Side-chain edits in a nanobody against a RelE/ParE family toxin

The starting design was a nanobody (VHH) modelled against a type II toxin-antitoxin system RelE/ParE family toxin, with its CDR1 and CDR3 loops lying across a largely helical face. All structures and binding effects described here were predicted by computation, not measured in a laboratory.

Target sequence: MGYSVRFTQYARNDLARLYDWLLQRAESGFTVVERALQAIRDGVTVLALAPLSCRKAVPADPFLRELVIGFGASGYVLLFEVESNQVVTVLAVRHQREDDYH

Starting design: EVQLVESGGGLVQPGGSLTLSCAASGFSFSFLALAWYRQAPGKKRELVAGIDSGGSTDYADSVKGRFTISRDNAKNSVYLQMNSLRAEDTAVYYCAASFDFGAVPEIYNYWGQGTLVTVSS

Predicted structure:
């Protein structure tokens, strides 16, 4: 009844870097970190239900898509690919308004 | 970052039981999938048991019915209950974790240093 969502090792590394980044910037403790992680988890639910409703990452490939997750004044972008057997593979995770996944 | 510290290893007789514990540092333990791996002398490291962030478990065929993985999110800990131990279970056991947002991971980002389990008369 929907898509299986998986993450590549590269995308999991991105998540680990985002977690560390959030910890360093959290002024009021764990609440903002938990809310950010929950926003990403909620976004994954969208991928499981309706990945092709998300915007194309490039015009030439209808199966390479991006999910934009709003969070505060910014957000996150999940780059993903829709595969033929109802599998979605998340390839990368980045901040929406930052160019860098360092 | 997430740091993992295993404990509970030791010497046990065949047929005995042992509980391994792994304590995780940091926030957001409830978003982690966790696993136990083991490596016997001269062998490659292998998955023993995994538990996802929602509590769903998976086991290697060699340990099904004997080992139980569990988690306690309030204590930031994952456990491996090992019953009916055999000489073949002798290994260094490693705790592993990764953030889990949809599926049990095939590869884990964070690893502990290991705890030795010896099953011997």
């Amino acid at each position: 009844m929907g898509y299986s969502v998986r993450f590549t090792q590269y995308a999991r590394n991105d998540l680990a870097r985002l977690y560390d980044w959030l910890l360093q910037r959290a002024e009021s403790g764990f609440t903002v970190v938990e809310r950010a992680l929950q926003a990403i988890r909620d976004g994954v639910t969208v991928l499981a239900l309706a990945p092709l409703s998300c915007r194309k990452a490039v015009p030439a490939d209808p199966f390479l898509r991006e999910l934009v997750i709003g969070f505060g004044a910014s957000g996150y972008v999940l780059l993903f690919e829709v595969e033929s057997n109802q599998v979605v593979t998340v390839l990368a995770v980045r901040h929406q308004r930052e160019d860098d996944y360092h | 970052e997430v740091q993992l510290v295993e404990s509970g290893g030791g010497l046990v007789q065949p047929g005995g039981s042992l509980t391994l514990s792994c304590a995780a540092s940091g926030f957001s333990f409830s978003f982690l999938a966790l696993a136990w791996y083991r490596q016997a002398p001269g062998k490659k490291r292998e998955l023993v048991a995994g538990i996802d962030s929602g509590g769903s478990t998976d086991y290697a065929d060699s340990v099904k019915g004997r080992f139980t993985i569990s988690r306690d999110n309030a204590k930031n800990s994952v456990y491996l209950q090992m019953n009916s131990l055999r000489a073949e279970d002798t290994a260094v056991y490693y705790c592993a974790a990764s953030f889990d947002f949809g599926a049990v991971p095939e590869i884990y980002n964070y690893w502990g240093q290991g705890t030795l389990v010896t099953v011997s008369s």

Numbering runs sequentially along each chain rather than by an antibody scheme, and all edits are in the binder. In CDR1, F27 rested on target L23 and F30, while F31 lay against target E34, L37, Q38 and R41. In CDR3, F99 leaned on target Y19, and F101 reached into a mostly hydrophobic patch formed by target F7, L15, L37, I40, R41 and V44. Farther along that loop, P105, I107 and N109 met the target around Q9, R12 and N13. Each round edited the baseline, meaning the best design so far.

Round 1 tried F31L+F99W, which the prediction placed below the baseline. The variant had no reliable placement on the target. Leucine offers less surface than phenylalanine, and tryptophan needs more room beside target Y19, so either edit could have disturbed the fit. Neither was kept.

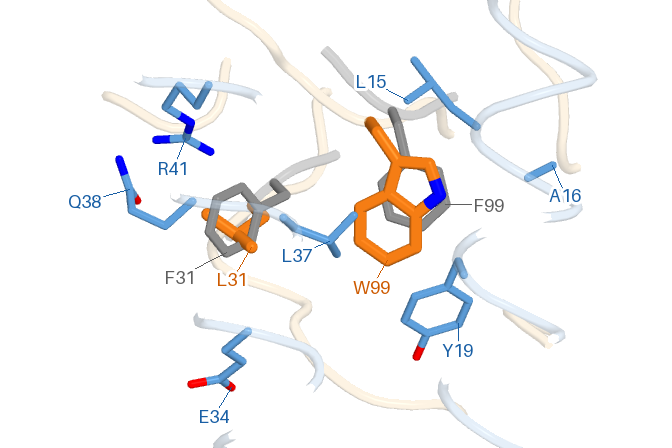
F31L+F99W near target Y19, E34, L37 and R41, with old side chains in gray, new ones in orange and target residues in blue. Dashes in these pictures mark polar contacts in a single prediction; some don't hold up in repeat predictions, and the text doesn't count them.

For the F27A variant in round 2, predicted binding stayed about the same. Alanine gave up the ring's contacts with target L23 and F30 and only grazed target Y19. Meanwhile, binder A103 picked up target V5 and F7. The ring appeared dispensable, perhaps because other contacts compensated, but the baseline stood.

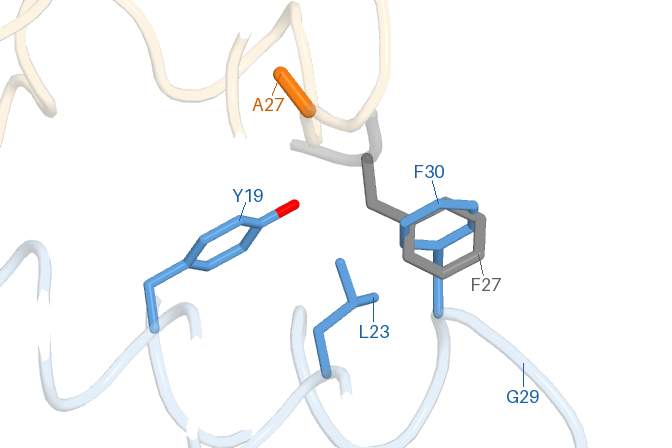
F27A beside target Y19, L23 and F30.

Round 3 looked at F31P, and the predicted call was reduced binding. Where phenylalanine had covered four residues of a target helix, no dependable arrangement emerged. Proline removes the aromatic face and constrains the backbone, either of which might have unsettled CDR1. F31 stayed.

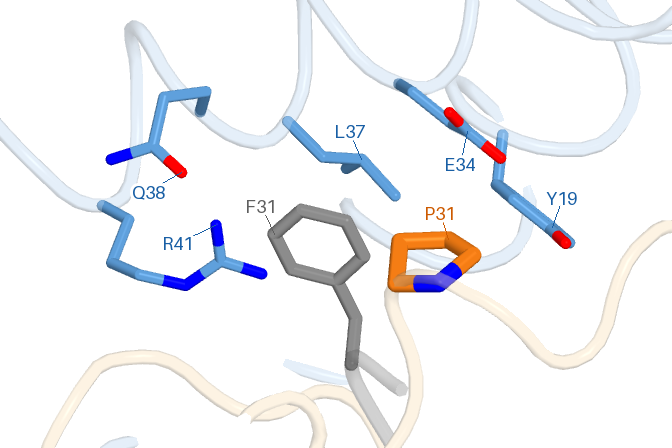
F31P beside target E34, L37, Q38 and R41.

With S98M in round 4, predicted affinity went sharply up. Serine, near the start of CDR3, had hardly reached target R12, whereas methionine lay against it. A long, flexible, nonpolar side chain plausibly suited the hydrocarbon stem of arginine. CDR1 also adjusted: the backbones of G26 and S28 replaced that of F27 in hydrogen bonding to target Y19, so the benefit may not have been purely local. S98M entered the baseline.

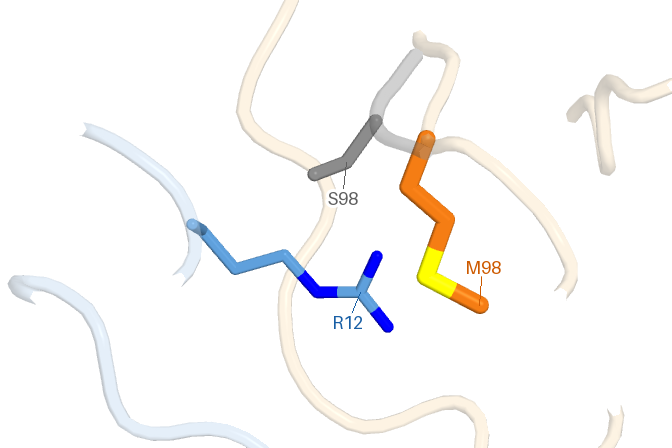
S98M beside target R12.

Round 5 tried S28L+F101E, and modelling put it far below the baseline. Binder S28 had contacted target Y19 and E34, and F101 had occupied the hydrophobic patch, but the variant could not be positioned with confidence. The cost of burying a charged glutamate among nonpolar residues was a likely cause, although S28L was not tested alone. Both were dropped.

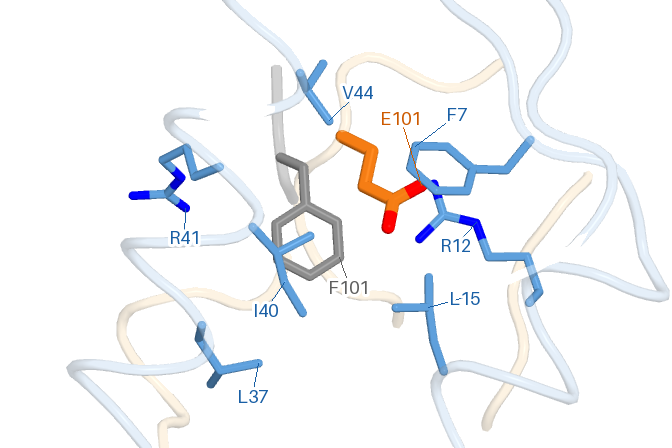
F101E, with the variant laid onto the earlier design's pose, among target F7, L15, L37, I40 and V44.

For P105D in round 6, binding was predicted to improve. In the baseline, this CDR3 proline had no consistent contact with the target. Aspartate formed a salt bridge with target R12, lay against target R6 and F7, and hydrogen bonded to the backbone of that F7. Its short, negatively charged side chain seemed well matched to a site offering both a positive charge and a strand backbone. Despite a few contacts lost elsewhere, P105D was carried forward with S98M.

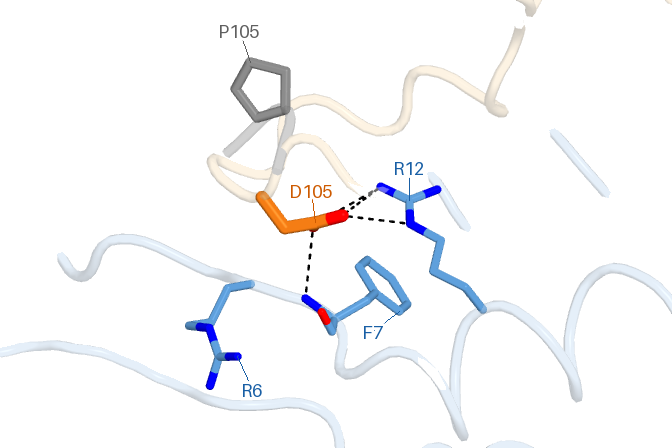
P105D beside target R6, F7 and R12.

Round 7 examined D105Y, and the prediction was greatly reduced binding. Tyrosine merely brushed target R12, with neither the salt bridge nor the hydrogen bond, and nearby binder I107 lost its hold on target T8 and R12. A bulky neutral ring apparently could not stand in for the small carboxylate, so D105 stayed.

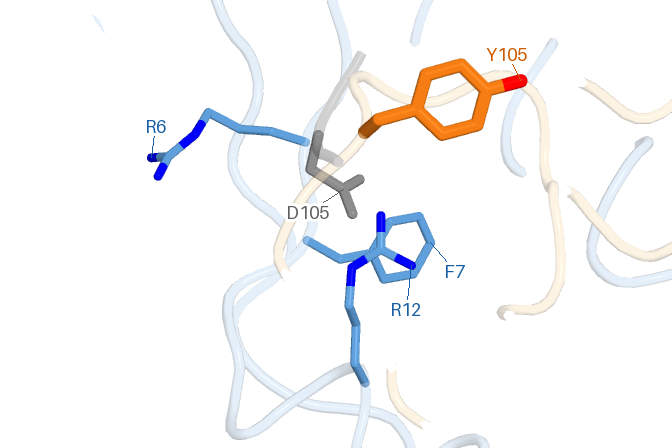
D105Y beside target R6, F7 and R12.

With S28G+A103L in round 8, computed affinity went down. Position 28 made only glancing contact before and after. In CDR3, leucine added target V5 and V44 to alanine's contact with target F7. However, binder F101 lost its contact with that F7, and D105 lost its hydrogen bond to it while gaining a salt bridge with target R6. Leucine may have crowded its neighbours, or glycine may have loosened CDR1. The pair was discarded.

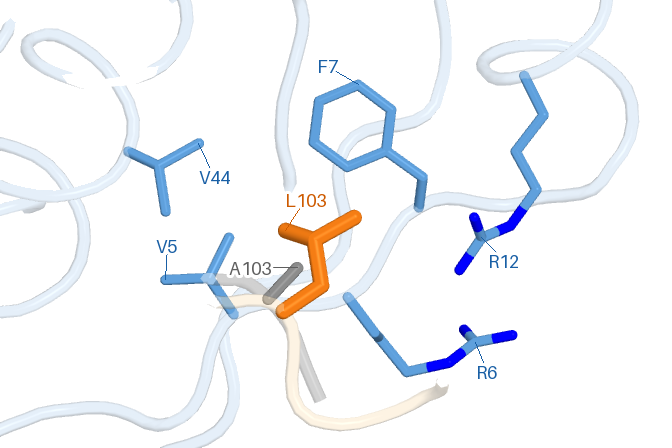
A103L near target V5, F7 and V44.

Round 9 tested F31L+V104S, which was predicted to fall below the baseline. Of the four target residues under F31, leucine retained only L37. In CDR3, serine kept the backbone pairing with target V5 but traded valine's packing on target S4 and R6 for hydrogen bonds to target S4 and V5. Lost packing at either site may have outweighed those new bonds, and neither edit was kept.

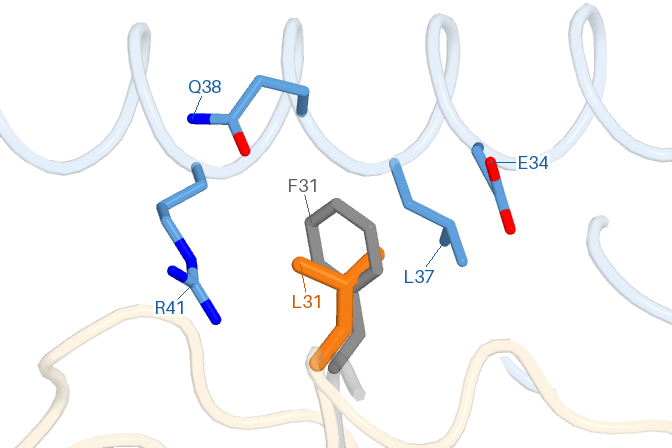
F31L beside target E34, L37, Q38 and R41.

For I107L+Y110T in round 10, binding was expected to deteriorate greatly. Leucine preserved isoleucine's contacts with target T8 and Q9 but lost target R12. Binder Y110 had only skimmed target A16 and Y19, and threonine made no lasting contact. These modest changes did not explain so large a drop. The baseline was unchanged.

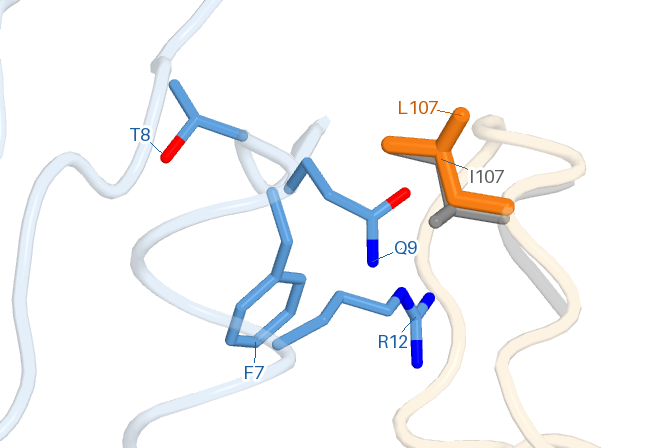
I107L near target T8, Q9 and R12.

Round 11 looked at A103E+D105Y, and the predicted call was much weaker binding. Glutamate kept alanine's contact with target F7 and formed its own salt bridge with target R12, while tyrosine lost the aspartate's interactions and just grazed target R6. Supplying the negative charge from another position did not rescue D105Y, and the pair was dropped.

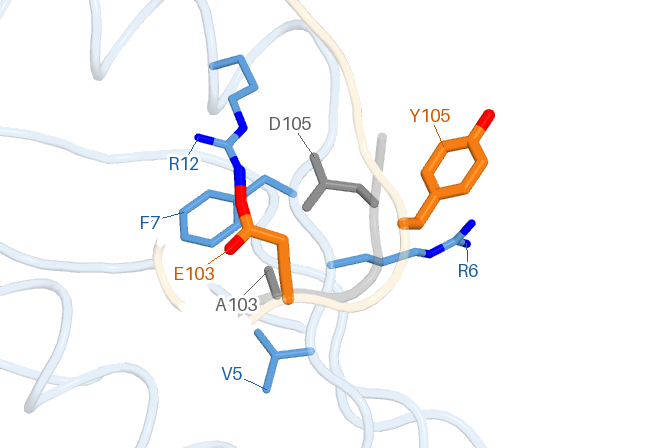
A103E+D105Y near target V5, R6, F7 and R12.

With F27L+D105Y in round 12, modelled affinity went steeply down. Leucine retained the backbone hydrogen bond to target Y19 and the contact with target F30, adding target L23 and G29. Tyrosine rested on target R6 but again lacked the aspartate's polar bonds. Given round 7, D105Y was the likelier cause. Neither edit was carried forward.

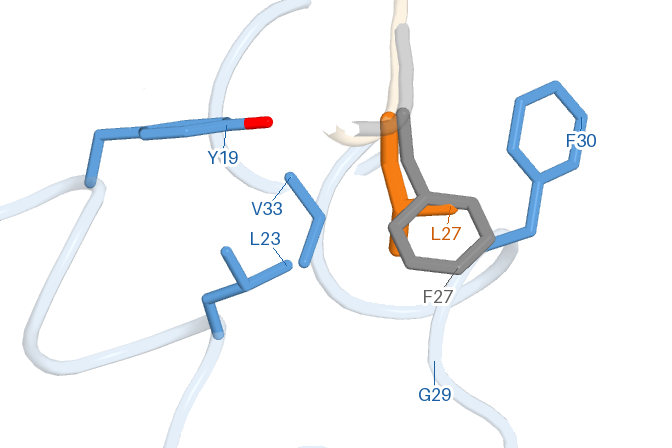
F27L beside target Y19, L23, G29 and F30.

Round 13 tried S53E+F99L, which the prediction placed far below the baseline. In CDR2, glutamate turned a faint contact with target R41 into a salt bridge. Leucine at 99 still met target Y19 and L37 and added target L15, but the backbone hydrogen bond to target R12 disappeared. The phenylalanine may have helped hold CDR3 in position, though the edits were not separated. Both were set aside.

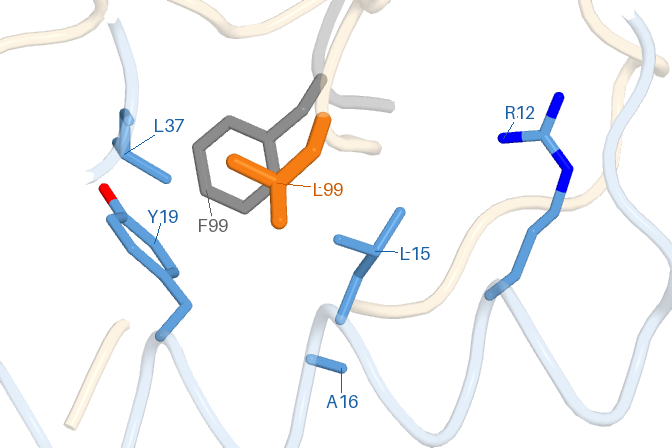
F99L among target R12, L15, Y19 and L37.

For S28V+F101L in round 14, predicted binding improved. Serine had sat only loosely against the target, whereas valine nestled against target F30, V33, E34 and L37 and made a backbone hydrogen bond to target Y19. Leucine at 101 covered less of the hydrophobic patch, keeping target L15 and R41. Better CDR1 packing could explain the gain, but neither edit was tested alone. Both joined the baseline.

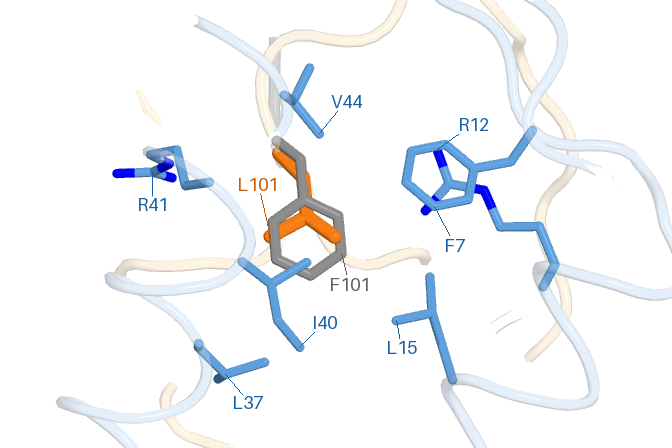
F101L among target F7, L15, L37, I40, R41 and V44.

Round 15 examined S53R, and the predicted call was little effect on binding. Where serine had scarcely touched target R41, arginine brought another positive charge close to it. Binder D100 gained a salt bridge with the same residue, perhaps offsetting the repulsion. S53 stayed.

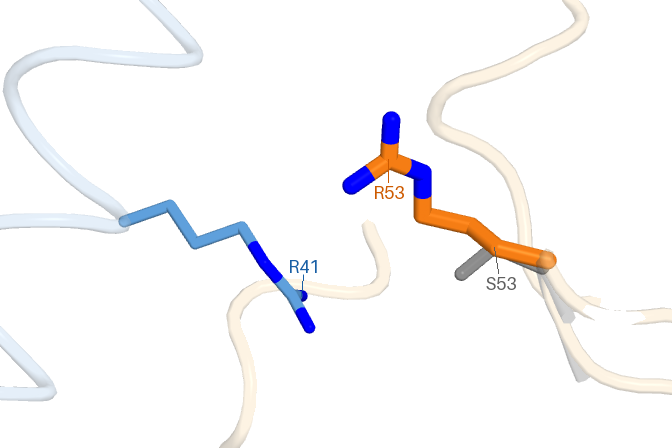
S53R beside target R41.

With F31Y in round 16, computed affinity was essentially flat. Tyrosine preserved the ring's contacts with target E34, L37, Q38 and R41 and added a hydrogen bond to that Q38. Such a bond competes with water, which may be why it brought no clear gain. F31 was retained.

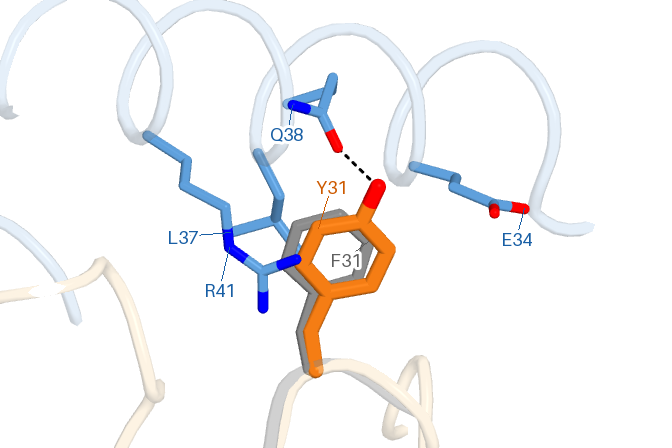
F31Y beside target E34, L37, Q38 and R41.

Round 17 tested D100F, and modelling put it far below the baseline. This CDR3 aspartate had hydrogen bonded through its backbone to target R41, and the variant had no trustworthy placement. A backbone contact alone did not explain the loss; the large ring may have distorted the loop, or the negative charge may have mattered near the arginine. The edit was dropped.

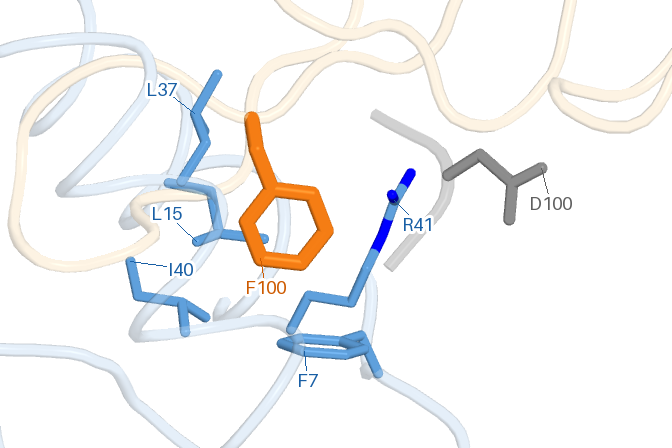
D100F, with the variant laid onto the earlier design's pose, near target L37, I40 and R41.

The best design overall came from round 14 and carried S28V+S98M+F101L+P105D. It was predicted to bind far better than the start, with a confidently modelled interface.

Final design: EVQLVESGGGLVQPGGSLTLSCAASGFVFSFLALAWYRQAPGKKRELVAGIDSGGSTDYADSVKGRFTISRDNAKNSVYLQMNSLRAEDTAVYYCAAMFDLGAVDEIYNYWGQGTLVTVSS

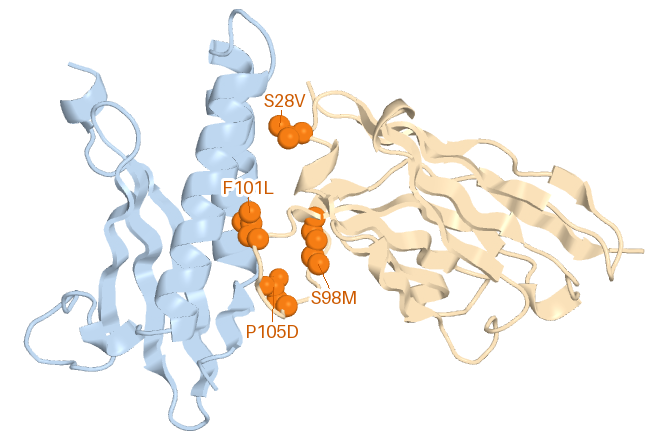
The whole final complex, with the target in pale blue, the binder in pale orange and the side chains of S28V+S98M+F101L+P105D as orange spheres.

Taken together, the predictions favored nonpolar packing against the target's helices. In CDR1, that meant an aromatic ring at 31, either phenylalanine or tyrosine, over target L37 and its neighbours. Valine at 28 and leucine at 101 were favored as a pair. In CDR3, phenylalanine at 99 stayed beside target Y19, although its alternatives were tried only with other edits. Methionine at 98 gave the largest predicted gain, even though its contact with target R12 did not persist in the final model.

Near the target's strand, the predictions favored a precise polar fit, with aspartate at 105 linking target R12 to the backbone of target F7. Binder A103, V104 and I107 packed around it, and D100 lay by target R41. Positions 27 and 53 tolerated the single edits tried. The predictions argued against proline at 31, phenylalanine at 100 and tyrosine at 105 and, less certainly because the edits were paired, against glutamate at 101 or leucine at 31 or 103.